Engineer: The target is a nitroreductase domain-containing protein: MSIAEATSPRTADTSTPLMPTLAERWSPRAFDGDAVIDETKLTAALEAARWSPSANNSQPWRFIVARRGSAAFEAIAAQLVGFNQLWAGAASVLVAAVAETADAEGKEHPWATYDVGQAVAHLIVQAHYDGLHTHQMGGFDAAGLSAAFDLEKRFLPVSVTAIGTLGDAGTLPEALRERELAPRTRNTLDSLLLANG

The starting nanobody, numbered sequentially along its chain, is: QVQLQESGGGLVQAGSSLRLACAATGSTSSIQFIGWYRQAPGKQRGMVAIILSDGEILYADSVKGRFTISRDNAKNTVYLQMNSLKPEDTATYYCHAFLPELVGGHPVSASYWGQGTQVTVSS

In silico complex, binder last:
């Protein structure tokens, strides 16, 4: 871990202090393609997801956890599209987050994808707390992923998250390199408030 | 639903040019990106060039400077101009469109693929 990461312009520009993990977390595309995942840190991230809240405690999240070099990793990577094809293969792990939209008895879970998104957010925060980096992607072929893992129709792929060790932006294609180095921005807080009673 | 139809493939000599076209029909206004992928025998399908909805373009390094992607919004058609073709460019070329769709009220990452058009470059 270099001093440069501690001084990165990746720190959120906020009007009030945030806890360090939330201020520092960002979504890199450059990963160290040789780094092997720390299994304890991966387990902690998955535990953070498991303990997320859900509608009626339905826990409608399922995870396909694939380490680089495995058949599962290749199967997930084959479904990535757009920019994601160019960089995500260097991650140590790809996690496909899947929503259980109805239980085994057919009872619908209308909040399933919302709940899965929250679980992945907790996974991401824990991973960054432990010094890993993550990037959550929507750019993948969901039907292809379902077919690759023979998912029942009630299981709906929501996202793919790359997890690993931060790499050098110089390993990225030129177009993605500029995006990696750009300052992070957000709309003003006031503009996000539809009311502030 | 989006339907994609490719055309323009063929057999050409190295150094030649070809222009591929992809006509898109259906729910085309919600496409987030559209472009070209290719697959040679025994290889995985790989990105060649894409146009994002904001007009940003990305090329694979292997084709940068030789291939040009463009879009005619009035015709909902995406073109791939392939110059200075090499035997290594031999592949089936697929048009691909990506958009989020709702399935039972849930967002789904949807990909649509054309049937493919063969480009063969002889030395």
């Amino acid at each position: 871990m270099s001093i440069a990461e501690a001084t990165s312009p990746r720190t959120a520009d906020t009007s009030t202090p945030l806890m360090p993990t939330l201020a520092e977390r960002w979504s890199p595309r450059a990963f160290d393609g040789d780094a092997v995942i720390d299994e304890t840190k991966l387990t902690a991230a998955l535990e953070a997801a498991r303990w997320s809240p859900s509608a009626n405690n339905s826990q409608p999240w399922r995870f396909i956890v694939a380490r680089r070099g495995s058949a599962a990793f290749e199967a997930i990577a084959a479904q990535l599209v757009g920019f994601n094809q160019l960089w995500a293969g260097a991650a140590s792990v790809l996690v496909a987050a899947v929503a259980e939209t109805a239980d085994a008895e057919g009872k619908e879970h209308p909040w399933a994808t919302y709940d899965v998104g929250q679980a992945v957010a907790h996974l991401i925060v824990q991973a960054h707390y432990d010094g890993l980096h993550t990037h959550q992607m929507g750019g993948f072929d969901a039907a292809g992923l379902s077919a690759a893992f023979d998912l029942e129709k009630r299981f709906l792929p929501v996202s793919v998250t790359a997890i690993g060790t931060l790499g050098d932006a110089g390993t990225l294609p030129e177009a993605l390199r500029e995006r990696e180095l750009a300052p992070r921005t957000r709309n003003t807080l006031d503009s996000l408030l539809l009311a502030n009673g | 639903q989006v339907q994609l139809q490719e055309s323009g493939g063929g057999l050409v000599q190295a150094g030649s040019s070809l222009r591929l076209a992809c006509a898109a029909t259906g729910s085309t206004s919600s496409i987030q990106f559209i472009g070209w992928y290719r697959q040679a025998p025994g290889k995985q399908r790989g990105m060649v060039a894409i146009i994002l909805s904001d007009g940003e373009i990305l090329y694979a390094d292997s084709v940068k400077g030789r291939f040009t992607i463009s879009r005619d919004n009035a015709k909902n058609t995406v073109y791939l101009q392939m110059n200075s073709l090499k035997p290594e460019d031999t592949a089936t070329y697929y048009c691909h469109a990506f958009l989020p769709e709702l399935v039972g009220g849930h967002p789904v990452s949807a990909s649509y693929w054309g049937q493919g058009t063969q480009v063969t470059v002889s030395s």

Analyst: All structures and outcomes here come from computational prediction, not experimental measurement.

Engineer: Would L52M with F98M hurt binding?

Analyst: No, the prediction shows little effect. In CDR2, Met52 rests on target Phe83 as leucine does. In CDR3, Met98 keeps target Val81 and Gly139 and adds Phe140, while binder Ser109 loses a backbone hydrogen bond to target Ala142. These hydrophobic swaps seem tolerated, but the parent sequence stays.

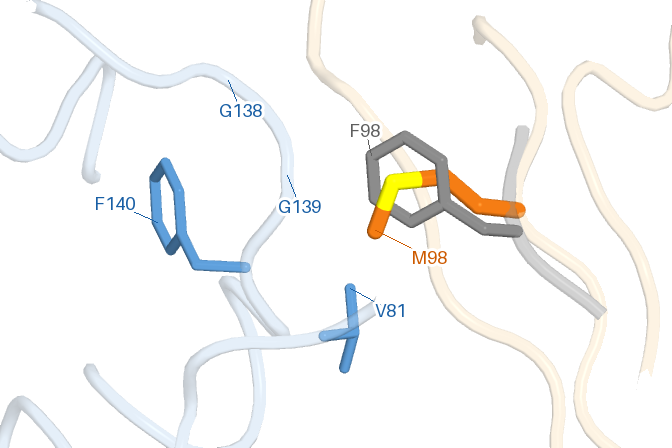
F98M near target Val81, Gly139 and Phe140, with old side chains gray, new ones orange and target residues blue. The close-ups each come from a single predicted structure, whose polar contacts are dashed; the text counts only contacts that most of the models share.

Engineer: Do L58I, V108Y and S111R enhance affinity over the parent sequence?

Analyst: No, predicted affinity falls sharply. Originally, Leu58 in CDR2 touches target Phe83, Leu86 and Ala175, while CDR3's Val108 and Ser111 meet target Leu156 and Asp141, respectively. The variant has no reliable placement, so contacts cannot identify the cause.

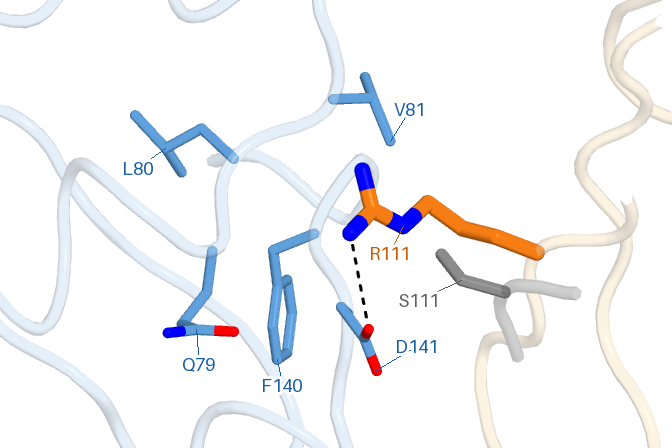
S111R near target Val81, Phe140 and Asp141.

Engineer: With F33W, S109N and S111K, is binding tighter or looser?

Analyst: Much looser, as modelled. Phe33 in CDR1 normally covers target Val81 and Gly82, and Ser109 hydrogen-bonds to the backbone of target Gly138 and Ala142. The new arrangement is uncertain. Both this design and the previous one put a long, positive side chain at 111, which raises a suspicion about that position.

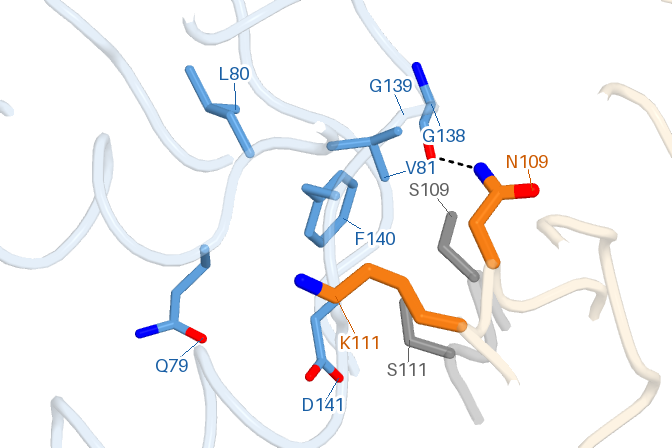
S109N and S111K near target Gly138, Phe140 and Asp141.

Engineer: How should E56R, L102R and V108Y rank against the parent sequence?

Analyst: Above it in predicted binding, so this becomes the parent sequence. Tyr108 keeps valine's contact with target Leu156, reaches Ala142 and hydrogen-bonds to the Ala143 backbone. Binder Val103 also gains contact with Leu156. Position 102 has no lasting contact either way.

In CDR2, Arg56 replaces a salt bridge to target Arg179 with an encounter between like charges, and binder Lys64 loses its salt bridge to target Glu174. Tyrosine's reach may outweigh those losses, though its contribution is not isolated.

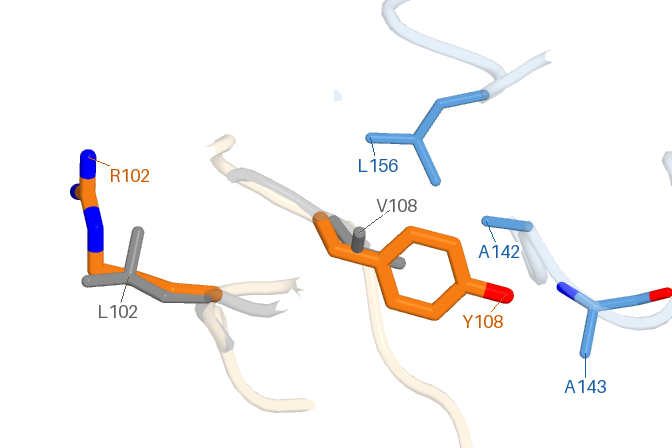
V108Y and L102R, with target Ala142, Ala143 and Leu156.

Engineer: Would F33E with H106Y weaken binding?

Analyst: Yes, it is predicted to hurt badly. Glu33 only grazes target Val81 and Gly82, where phenylalanine packs. In CDR3, Tyr106 keeps histidine's contacts with target Thr101, Pro110, Thr113 and Leu156, but trades a hydrogen bond to Thr113 for one to the target's His109 backbone. Binder Val103 and Ser109 also lose interactions. Either mutation could be responsible.

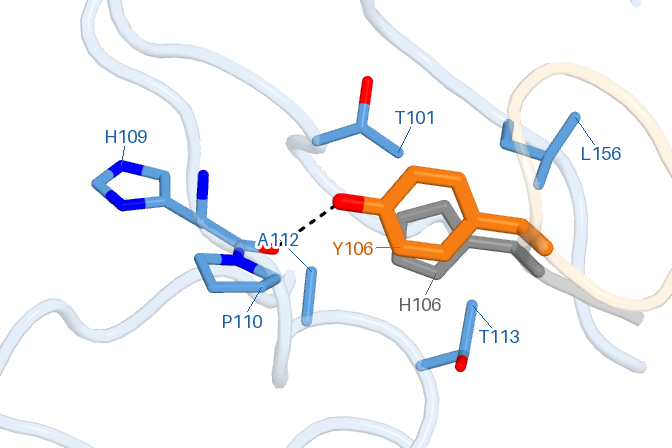
H106Y among target Thr101, His109, Pro110, Thr113 and Leu156.

Engineer: Does the L52R and H106M variant have higher affinity?

Analyst: No, its computed affinity is greatly diminished. Arg52 still touches target Phe83 but brings another positive charge near Arg179. Met106 retains target Pro110 and Thr113, losing Thr101, Leu156 and the hydrogen bond. A flexible chain may fill this site less well than histidine's polar ring.

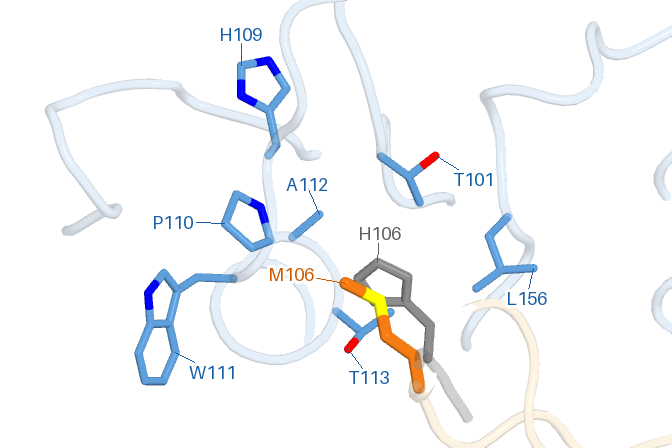
H106M among target Thr101, Pro110, Thr113 and Leu156.

Engineer: Do L58E and Y108I tighten or loosen the grip?

Analyst: They are expected to loosen it considerably. Glu58 keeps target Phe83 but loses Leu86, putting a charge against a hydrophobic patch. Ile108 holds only target Leu156, without tyrosine's reach to Ala142 and Ala143. Binder Val103 also leaves Leu156, and His106 loses its hydrogen bond.

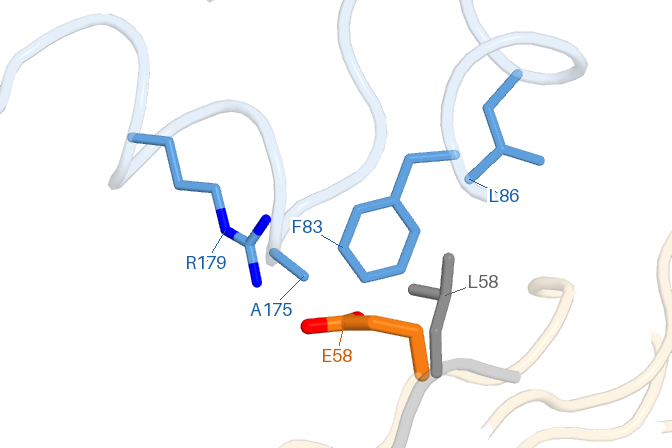
L58E near target Phe83, Leu86, Ala175 and Arg179.

Engineer: Where does L52F with S109M rank?

Analyst: Higher in predicted binding, and both mutations enter the parent sequence. Phe52 meets target Phe83 as leucine does, perhaps with better packing between aromatic rings. Met109 gives up serine's hydrogen bonds and only brushes target Gly138, Phe140 and Ala142, while binder His106 loses its bond to target Thr113. The contacts do not readily explain the gain.

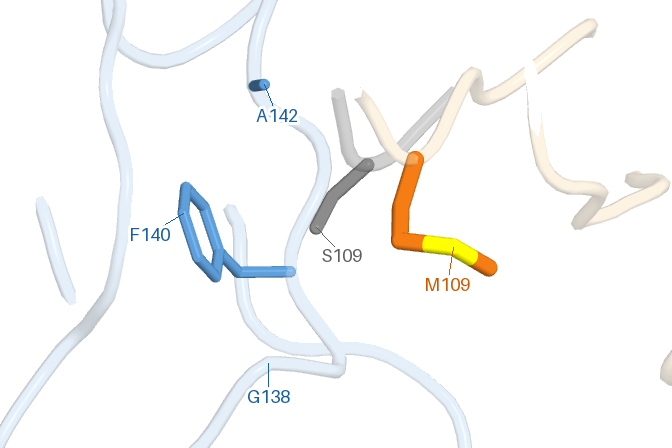
S109M beside target Gly138, Phe140 and Ala142.

Engineer: Would Q32R with V103R hurt?

Analyst: No, likely no real effect on predicted binding, so the parent sequence stays. Position 32 in CDR1 has no persistent contact before or after. In CDR3, Arg103 keeps target Leu156 and adds hydrogen bonds to the backbone of Lys153 and Phe155. Binder Tyr108 meanwhile loses target Ala142 and Ala143, which may cancel the benefit.

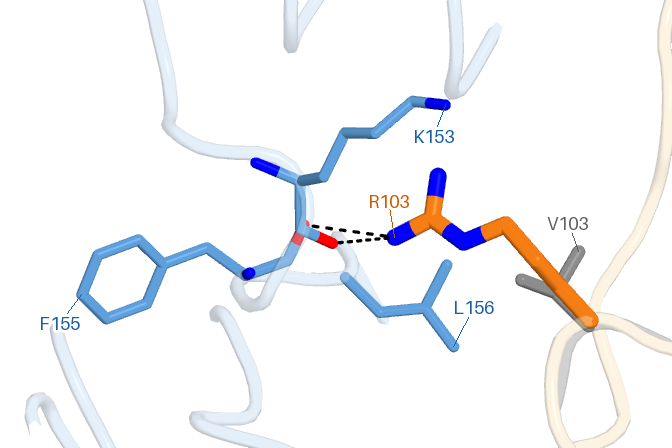
V103R beside target Lys153, Phe155 and Leu156.

Engineer: Is affinity enhanced by P107E and Y108F?

Analyst: No, the modelled affinity drops steeply. Pro107 lightly touches target Thr113 and Leu156, whereas glutamate finds no steady partner. Phe108 keeps Leu156 but loses Ala142 and the Ala143 hydrogen bond, and binder Val103 leaves Leu156. Removing proline's rigidity or tyrosine's hydroxyl could unsettle CDR3.

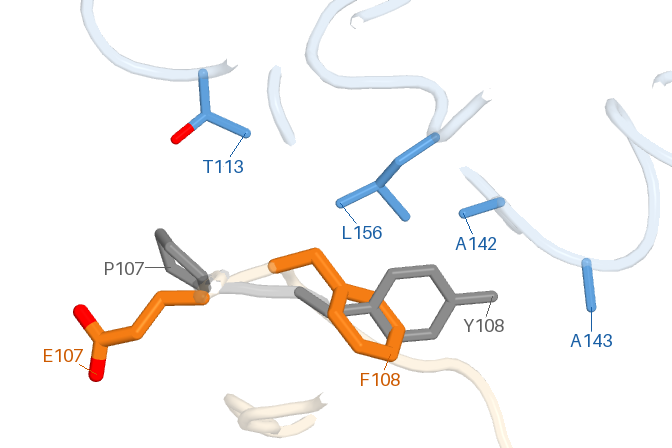
Y108F and P107E, with target Thr113, Ala142, Ala143 and Leu156.

Engineer: With F52P, L58F and H106Y, does the nanobody hold more tightly or more loosely?

Analyst: More loosely, by prediction. Pro52 abandons target Phe83, although binder Ile50 picks it up, and Phe58 adds Ala175 to leucine's contacts. Tyr106 again bonds to the target's His109 backbone but loses Pro110, and binder Val103 loses target Leu156. The added contacts apparently do not compensate.

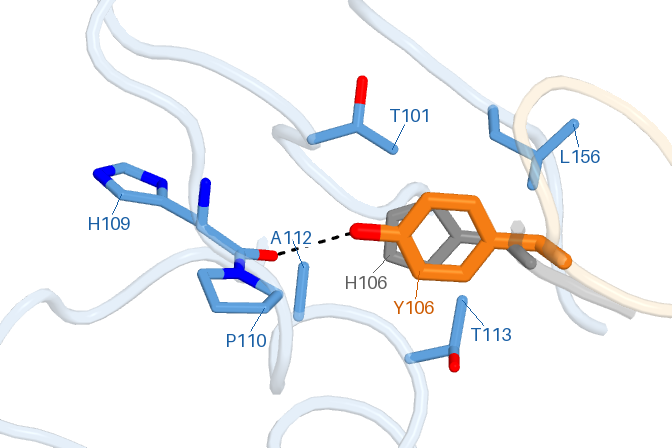
H106Y beside target Thr101, His109, Pro110 and Thr113.

Engineer: How do F52L, H106F and M109S compare with the parent sequence?

Analyst: Far below it in computed binding. Leu52 still meets target Phe83, and Ser109, like methionine, barely reaches the target. Phe106 loses target Thr101 and Leu156, suggesting that an aromatic ring alone cannot stand in for histidine. However, the other mutations undo an earlier gain, so the blame may be shared.

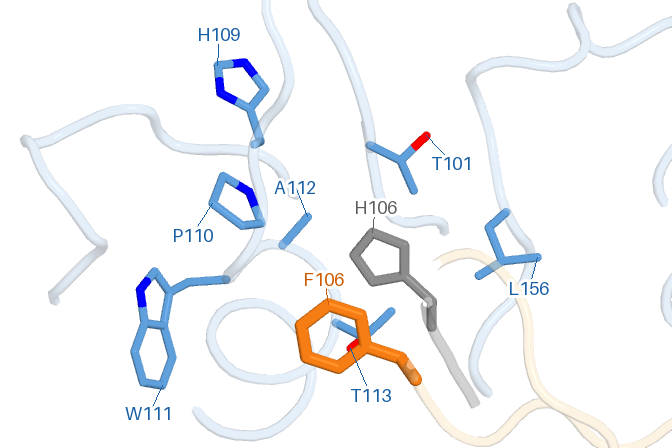
H106F among target Thr101, Pro110, Thr113 and Leu156.

Engineer: Would Y108K with S111K harm binding?

Analyst: Yes, severely, in the prediction. Lysines replace the tyrosine against target Ala142 and Leu156 and the small serine against Asp141. No dependable pose emerges, so any charge pairing with Asp141 is speculation.

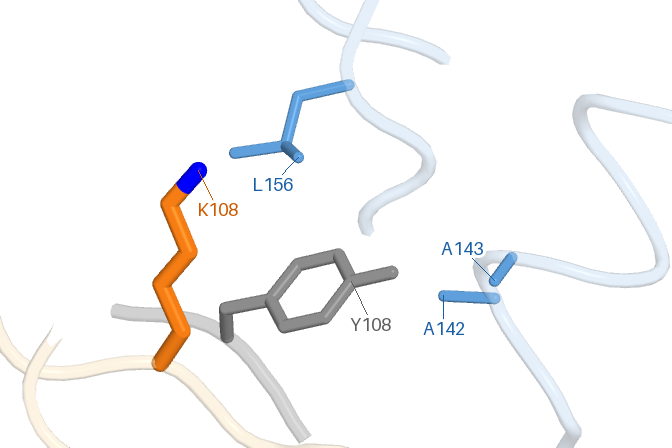
Y108K laid onto the earlier design's pose, near target Ala142, Ala143 and Leu156.

Engineer: Do F33E and V103R raise affinity?

Analyst: Yes, predicted affinity is enhanced, making this the parent sequence. Arg103 again bonds to the backbone of target Lys153 and Phe155 while touching Leu156. Glu33 gives up phenylalanine's packing and just skims target Gly82. Binder Phe98 gains target Phe140, and Tyr108 loses its hydrogen bond. Both mutations appear in earlier designs that do not improve, so their effects may depend on the accompanying changes.

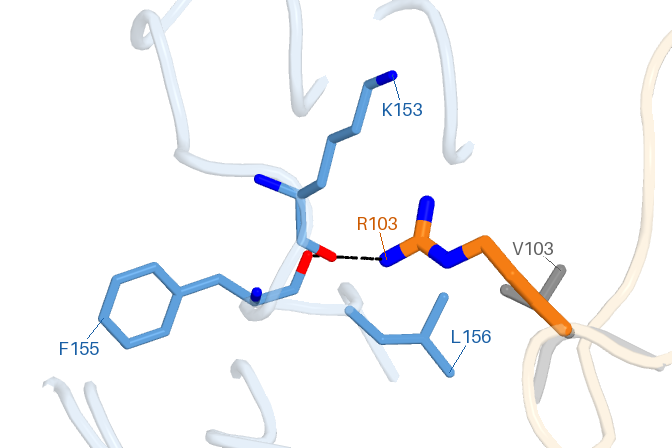
V103R with target Lys153, Phe155 and Leu156.

Engineer: Is binding tighter or looser with Y108L and M109L?

Analyst: Far looser, as computed. Leu108 touches target Leu156 as tyrosine does, and Leu109 stays as marginal as methionine beside target Gly138, Phe140 and Ala142. The contacts offer no explanation for so large a drop.

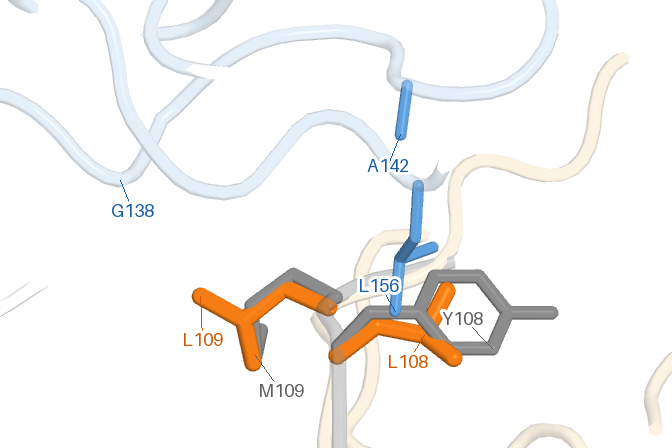
M109L and Y108L near target Gly138, Ala142 and Leu156.

Engineer: Where do R103A and S111R rank?

Analyst: Far below the parent sequence in predicted binding. Ala103 loses all of arginine's contacts. Arg111 forms a salt bridge with target Asp141, and binder Glu33, Phe52 and Met109 gain interactions. But the framework's Tyr37, Gln44 and Arg45 lose their respective links to target Gly82, Ala78 and Gln85, suggesting that the bulky arginine may shift the nanobody.

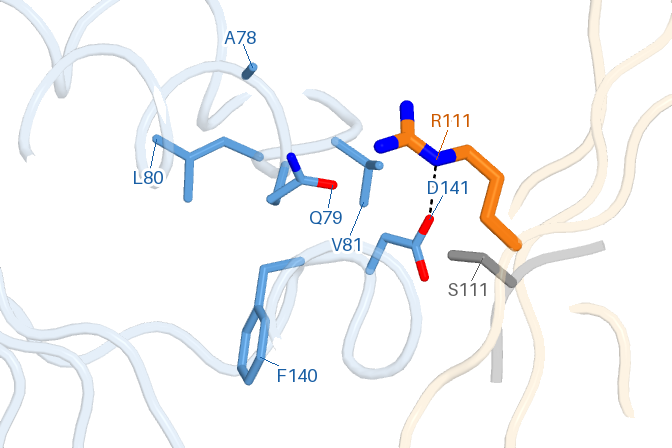
S111R near target Ala78, Val81, Phe140 and Asp141.

Engineer: Which design is best overall?

Analyst: The one carrying F33E, L52F, E56R, L102R, V103R, V108Y and S109M. It has a confidently modelled interface and far better predicted binding than the start: QVQLQESGGGLVQAGSSLRLACAATGSTSSIQEIGWYRQAPGKQRGMVAIIFSDGRILYADSVKGRFTISRDNAKNTVYLQMNSLKPEDTATYYCHAFLPERRGGHPYMASYWGQGTQVTVSS

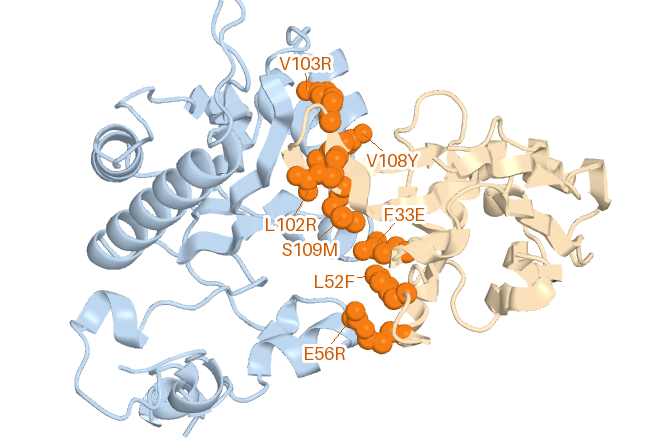
The final complex, with the target pale blue, the binder pale orange and side chains that differ from the start as orange spheres.

Engineer: What does this target want from a binder?

Analyst: The predictions favor hydrophobic cover for target Val81, Phe83 and Leu86, supplied by binder Phe98, Phe52 and Leu58. Framework residues Tyr37, Arg45 and Met47 add hydrogen bonds to target Gly82 and Gln85.

In CDR3, they favor Arg103 reaching the target backbone at Lys153 and Phe155, histidine's compact polar ring at 106 against target Thr101, Pro110 and Thr113, tyrosine at 108 on target Leu156, and a small serine at 111 beside target Asp141.

They disfavor lysine or arginine at 111 and replacement of His106, Tyr108 or Leu58, although every such design carries other mutations too. Salt bridges alone are a poor guide: a design that loses them improves in the predictions, while one that gains a bridge falls far behind.